Designing a nanobody against a DUF86 domain-containing protein

The nanobody covers a largely helical surface of this DUF86 domain-containing protein, where acidic side chains lie among small hydrophobic ones, beside a loop containing proline and glycine.

Target sequence: MIESDAIRLRHMLDAAQRAMSFAARRSREDLDKDEMLTLSLVKCIEIIGEAATKVSDECQKTNPGIPWDDIIGMRNRLIHAYFDINRDIVWSTITEDLPSLVAELKAVLPDESEQQT

Starting nanobody: QVQLVESGGGLVQAGGSLRLSCAASGFDFSIVNTHWYRQAPGKEREWVAAISAGGRWKHYADSVKGRFTISRDNAKNTVYLQMNSLKPEDTAVYYCNVKALDEDFGVYDYWGQGTQVTVSS

Folding the sequences together gives this model.
């Protein structure tokens, strides 16, 4: 795996973990009341998708267990129009899809502890 | 303790079908992505198919697209691989695999013991 691909995978992982942290101890209903939370979650999902588009074809083919097309396309499913965020899809992405994506990304990344530097 | 047990392998003629099962204990398939891998004699283990935690994202290796279908039954905590139009080159030991997060965000990588599929011409 080339270094630029590892960097992009780490960006995906960091954004996914950040989104899960922002949503911790929250509920779906909080997205109706807290626009800052909602926009922060959407931004994390956009970062994940954008980073995934920049991972090389070779890295994607050597890691076929990662659902690349779904990850790249997931922000399109959130935003029906640029002012109309689908909060149900935001919530389901964070709670149902991101935890398993984090596990997949950690399994692919080099065995460097994030806490050992 | 997490365990994965594959079953459903056997001997089948080319053009036939088999359905593999992966039954889990110690975790719920709805919170992990589940993968099928296979390893033919003398070859490296290769990825075959995956189903996402939500069950909506399914994807397959090019060599099996259109012939294999991955699915999940949450009530039985079991993932399936329906293998149709089998070819001799599908002969391998088939393994299911999951990656799970613990509460400290460590990753556990679990494998079953495998089930043998043999396709005769």
């Amino acid at each position: 795996m080339i270094e630029s691909d590892a960097i992009r995978l780490r960006h995906m992982l960091d954004a996914a973990q950040r989104a899960m942290s922002f949503a911790a101890r929250r509920s779906r209903e909080d997205l109706d009341k807290d626009e800052m939370l909602t926009l922060s979650l959407v931004k994390c999902i956009e970062i994940i998708g954008e980073a995934a588009t920049k991972v090389s074809d070779e890295c994607q083919k050597t890691n076929p267990g990662i659902p690349w097309d779904d990850i790249i396309g997931m922000r399109n499913r959130l935003i029906h129009a640029y002012f109309d965020i689908n909060r149900d899809i935001v919530w389901s992405t964070i709670t149902e899809d991101l935890p398993s994506l984090v596990a997949e990304l950690k399994a692919v990344l080099p065995d460097e502890s994030e806490q050992q530097t | 303790q997490v365990q994965l047990v594959e079953s459903g392998g056997g001997l089948v003629q080319a053009g036939g079908s088999l359905r593999l099962s992966c039954a889990a204990s110690g975790f719920d398939f709805s919170i992990v992505n589940t993968h099928w891998y296979r390893q033919a004699p003398g070859k490296e283990r290769e990825w075959v198919a995956a189903i996402s935690a939500g069950g909506r994202w399914k994807h397959y290796a090019d060599s099996v697209k259109g012939r294999f279908t991955i699915s999940r039954d949450n009530a039985k905590n079991t993932v399936y691989l329906q293998m149709n139009s089998l070819k001799p080159e599908d002969t391998a030991v088939y393994y299911c695999n999951v990656k799970a997060l613990d509460e400290d965000f460590g990753v556990y990588d679990y494998w079953g013991q495998g089930t043998q599929v043999t396709v005769s011409s």

Numbering runs sequentially along each chain, not by an antibody scheme. At the start, the binder's CDR2 and framework W47 meet the target's P64–P67 loop, with CDR2 also reaching D70, E96 and D97. CDR1 touches target G65, S100 and E104, while CDR3 lies along V102–A107. All structures and outcomes here are computed, with no laboratory measurement behind them. Every mutation is in the binder and is made on the best design so far.

Variant 1. What does V107A do in CDR3? Prediction: it is strongly deleterious. The valine rests against target K106, and with alanine no reliable complex emerges. Losing two methyl groups probably removes useful packing against the lysine's long hydrocarbon stem.

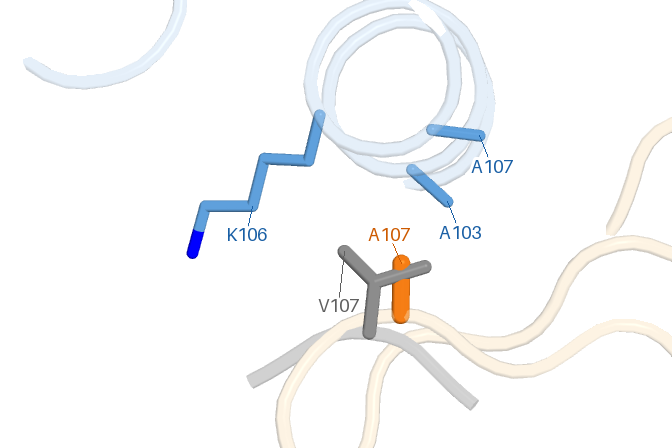
V107A near target A103, K106 and A107, with the old side chain gray, the new one orange and target residues blue. The close-ups each come from a single predicted structure, whose polar contacts are dashed; some don't hold up in repeat predictions, and the text doesn't count them.

Variant 2. How do W57Q and H59F fare together in CDR2? Prediction: they underperform badly in silico. W57 lies against target P67, D70 and D97, while H59 touches P67 and hydrogen-bonds to the backbone of P64 and G65. Glutamine lacks the broad ring, and phenylalanine cannot make those bonds. Either loss could explain why the binder's placement becomes uncertain.

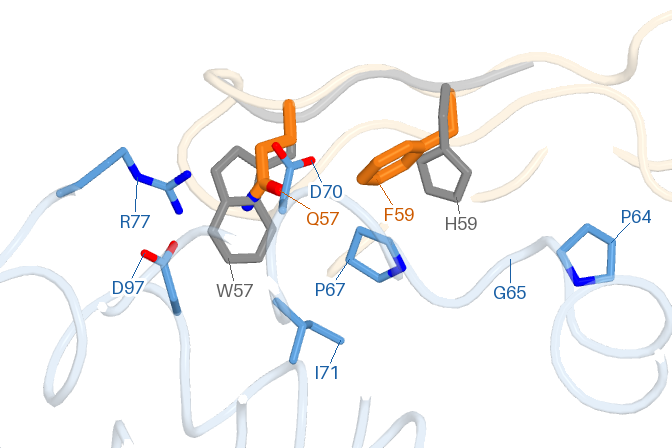
W57Q and H59F overlaid on the earlier design's pose, near target P64, G65, P67, D70 and D97.

Variant 3. What follows from R56M in CDR2 with F105Y in CDR3? Prediction: the effect is strongly negative. R56 forms salt bridges with target E96 and D97, which uncharged methionine cannot supply. F105 has no lasting target contact. The lost charge is a plausible cause, but the variant has no dependable pose and tyrosine may contribute.

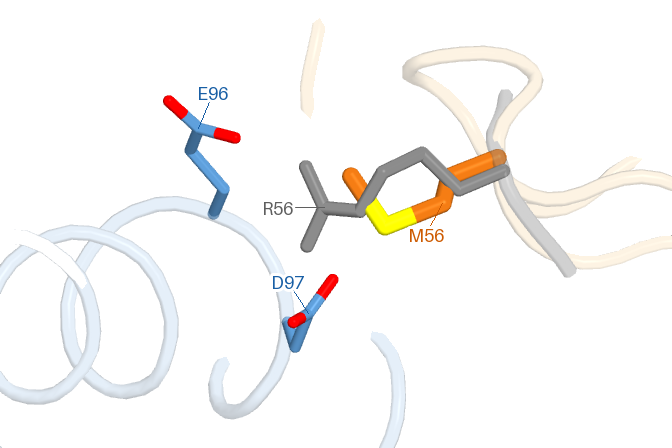
R56M overlaid on the earlier design's pose, beside target E96 and D97.

Variant 4. How does CDR3 respond to K99V and F105G? Prediction: the pair is neutral and is not kept. Valine touches target A103, replacing the lysine's contacts with E104 and A107. The G105 backbone hydrogen-bonds to target K106, and binder H59 gains contact with I66. Gains and losses may cancel.

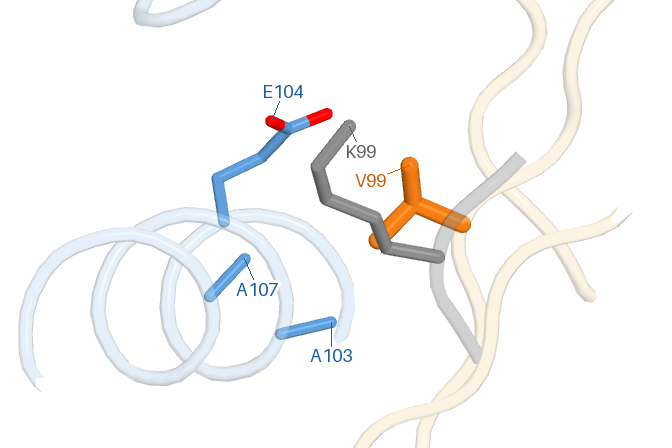
K99V beside target A103, E104 and A107.

Variant 5. What about H35I in CDR1 with F105M? Prediction: this variant falls far behind in silico, with no convincing pose. H35 sits against target G65 and hydrogen-bonds to E104. Isoleucine cannot serve that carboxylate, a likely cost, although methionine's share is unknown.

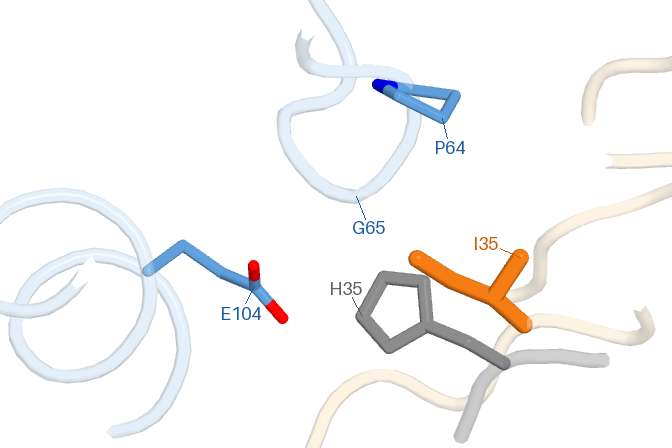
H35I beside target P64, G65 and E104.

Variant 6. Does combining R56Y with L101I in CDR3 help or hurt? Prediction: it is highly deleterious, and the docking is uncertain. Tyrosine removes the charge facing target E96 and D97. Isoleucine branches closer to the backbone than leucine, which may spoil the fit against target V102 and A103.

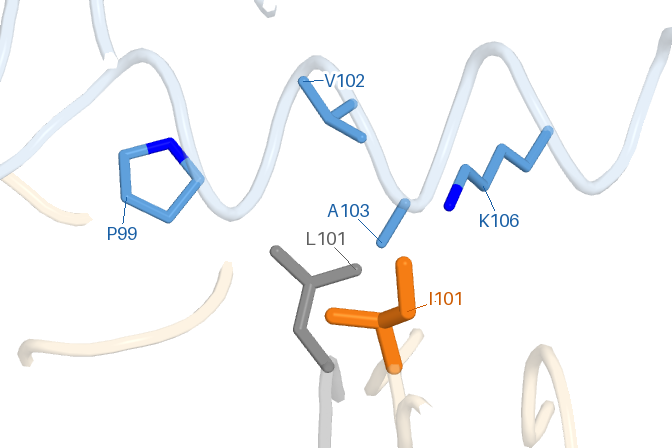
L101I near target P99, V102, A103 and K106.

Variant 7. What happens with R56N and K99H? Prediction: the negative effect is large. Asparagine is too short and neutral to reproduce the salt bridges to target E96 and D97. Histidine replaces a flexible lysine beside target E104 and A107. With no trustworthy pose, shedding positive charge near these acids is only a likely explanation.

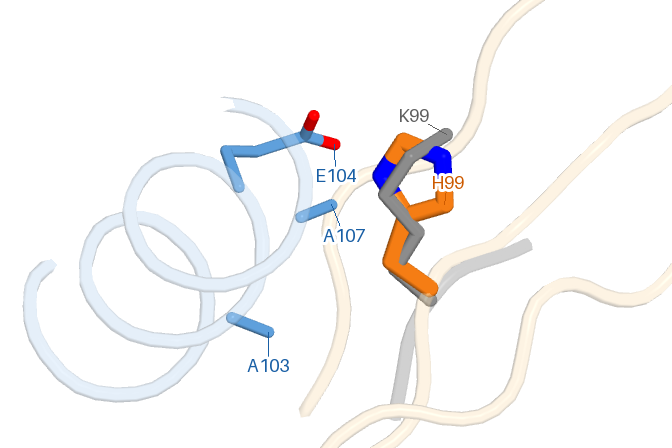
K99H beside target A103, E104 and A107.

Variant 8. How does L101I do alongside F105Y? Prediction: the pair underperforms in silico, plainly though less severely than variant 6. R56 is intact, yet the pose is again unreliable. Leucine's fit on target V102 and A103 may matter, but F105Y also appears in variant 3 and could be responsible.

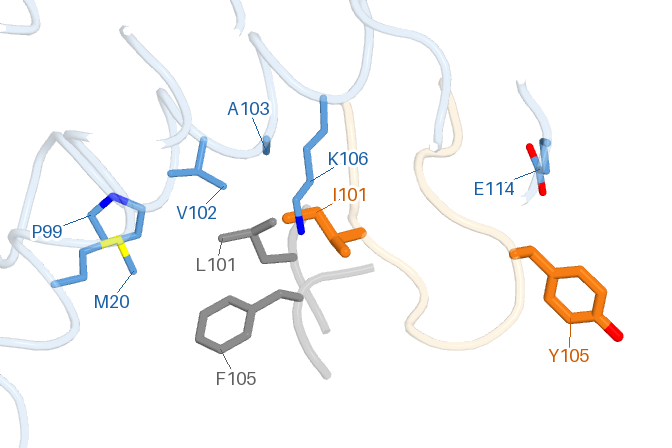
L101I and F105Y near target M20, V102, A103 and K106.

Variant 9. What comes of F105Y with V107M? Prediction: the effect is sharply negative, leaving no credible pose. Methionine is longer and more flexible than the valine against target K106. Taken with V107A, this suggests a preference for valine's compact shape, though tyrosine clouds the comparison.

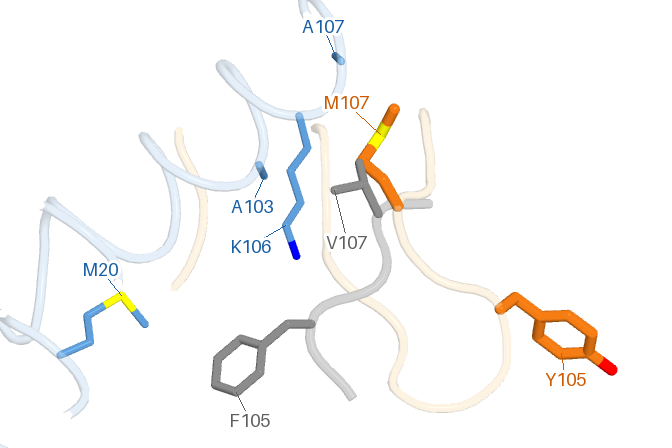
V107M and F105Y near target M20, A103, K106 and A107.

Variant 10. What do I31T in CDR1 and D109R in CDR3 bring? Prediction: they are strongly beneficial, and both are carried forward. Threonine only grazes target S100, as isoleucine does. D109 has no steady partner, whereas arginine lies against target A107 and hydrogen-bonds to its backbone. Binder H59 also adds a bond to the backbone of target I66. Arginine's new contacts offer the clearer explanation, but neither mutation is tested alone.

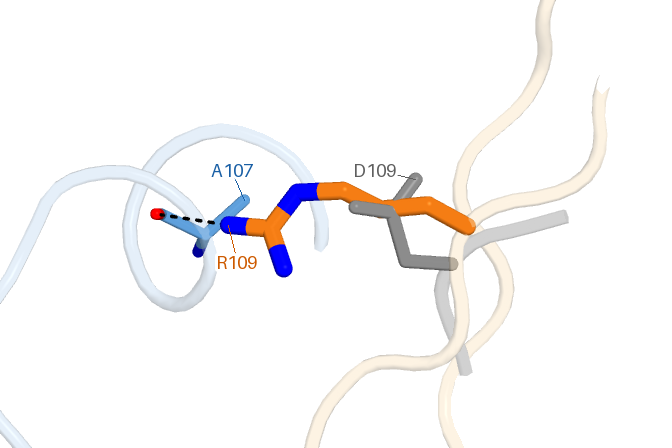
D109R beside target A107.

Variant 11. How do N33R in CDR1 and R56K compare with the best design so far? Prediction: they do far worse in silico, with no well-defined pose. N33 hydrogen-bonds to target S100 and touches E104, where arginine may be too bulky. R56 now hydrogen-bonds to target S92 besides pairing with E96 and D97. Lysine keeps the charge but may not span these partners as arginine's forked tip does.

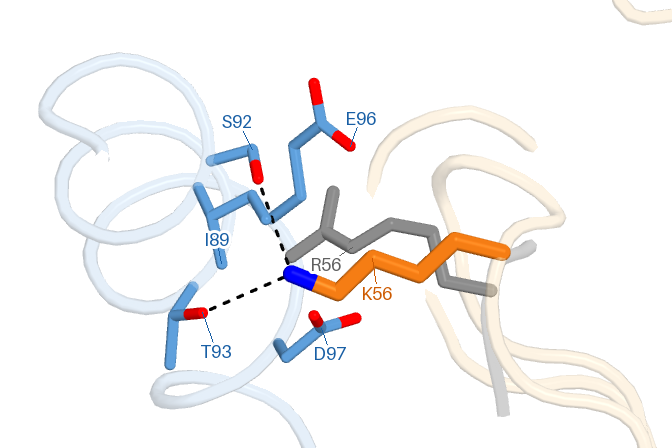
R56K near target S92, E96 and D97.

Variant 12. What is the effect of K99N with F105G? Prediction: it is clearly positive, and both mutations stay. Asparagine trades the lysine's salt bridge with target E104, present in this background, for a hydrogen bond, and keeps contact with A107. The G105 backbone again bonds to target K106. Position 99 therefore seems not to need a charge. Asparagine may suit E104 better than valine does, but variant 4 also lacks T31 and R109.

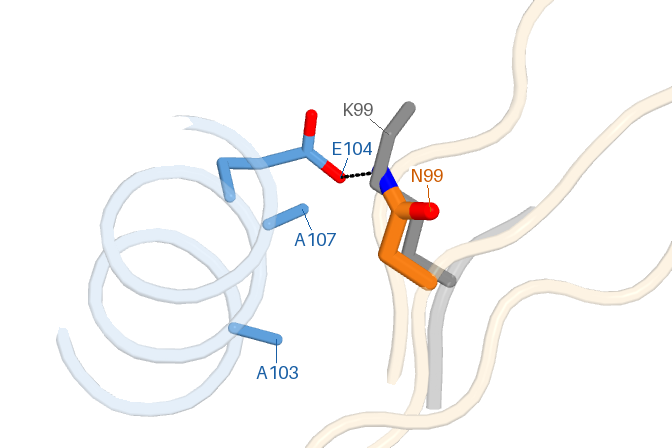
K99N beside target A103, E104 and A107.

Variant 13. Does G106Y in CDR3 make a difference? Prediction: it is neutral, so glycine stays. Neither residue holds a steady target contact, and the added ring apparently finds nothing to grip.

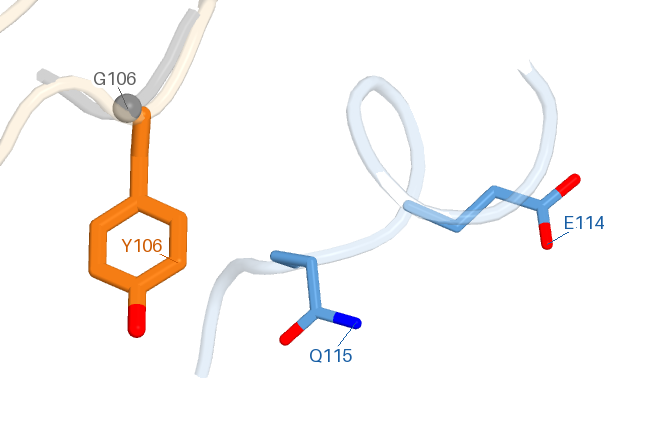
G106Y near target E114 and Q115.

Variant 14. What does G54A do in CDR2? Prediction: it outperforms the best design so far in silico and is retained. Both residues merely brush target E96 and D97, so contacts do not explain the gain. Alanine may stiffen the loop that carries R56 and W57.

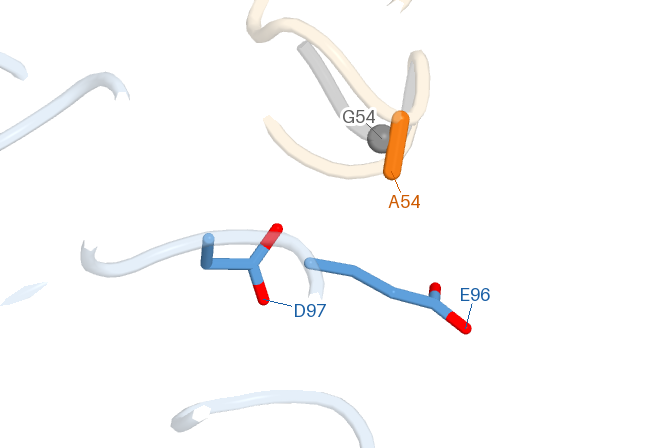
G54A near target E96 and D97.

Variant 15. What if T34V in CDR1 accompanies G106Y? Prediction: there is no appreciable change, and neither is adopted. Neither position engages the target consistently, before or after, which fits the neutral result.

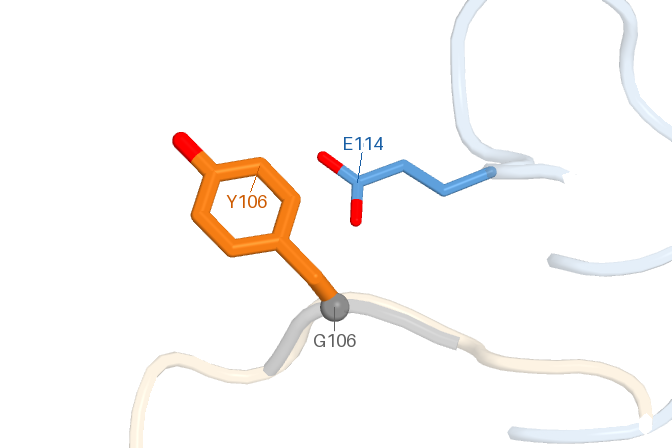
G106Y near target E114.

Variant 16. How does E103D fare in CDR3? Prediction: it is neutral and is set aside. The acidic side chain shortens by one carbon, and neither version has a steady target partner.

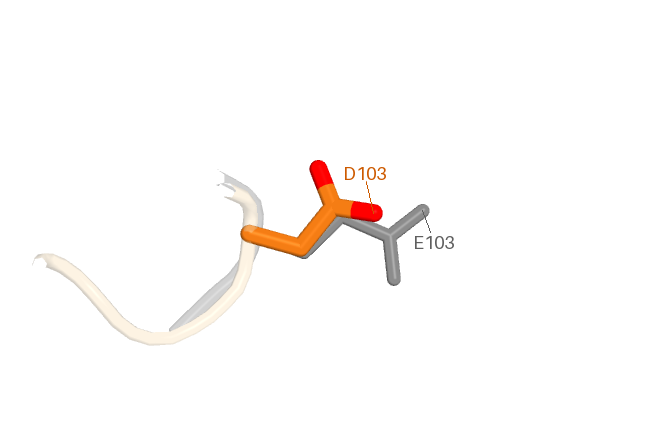
E103D, with no target residue close enough to draw.

The best design overall is variant 14, carrying I31T, G54A, K99N, F105G and D109R. It far outperforms the start in silico, and its interface is confidently predicted.

Final nanobody: QVQLVESGGGLVQAGGSLRLSCAASGFDFSTVNTHWYRQAPGKEREWVAAISAAGRWKHYADSVKGRFTISRDNAKNTVYLQMNSLKPEDTAVYYCNVNALDEDGGVYRYWGQGTQVTVSS

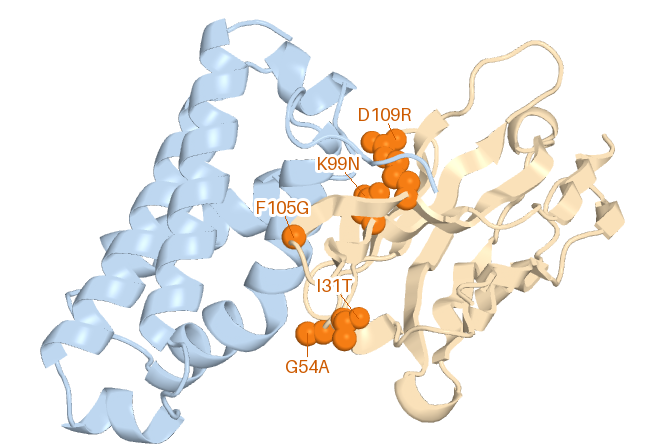
The whole final complex, with the target pale blue, the binder pale orange and side chains that differ from the start as orange spheres.

For this target, the predictions favor arginine at binder position 56 facing E96 and D97, a broad aromatic at 57 across P67, D70 and M74, and histidine at 59 bonding to the P64–I66 backbone, beside binder W47. They favor polar partners for target S100 and E104, supplied by binder N33, H35 and N99. Along the target's V102–A107 stretch, they favor leucine at binder position 101, valine at 107, and hydrogen bonds from the G105 backbone and from R109. Alanine is preferred to glycine at 54.

The predictions argue against shrinking binder V107 and, less directly because the mutations come in pairs, against replacing R56, removing the W57 ring or the histidines' hydrogen bonds, enlarging N33, reshaping L101, or placing tyrosine or methionine at 105. The changes tried at binder positions 34, 103 and 106 offer no predicted benefit.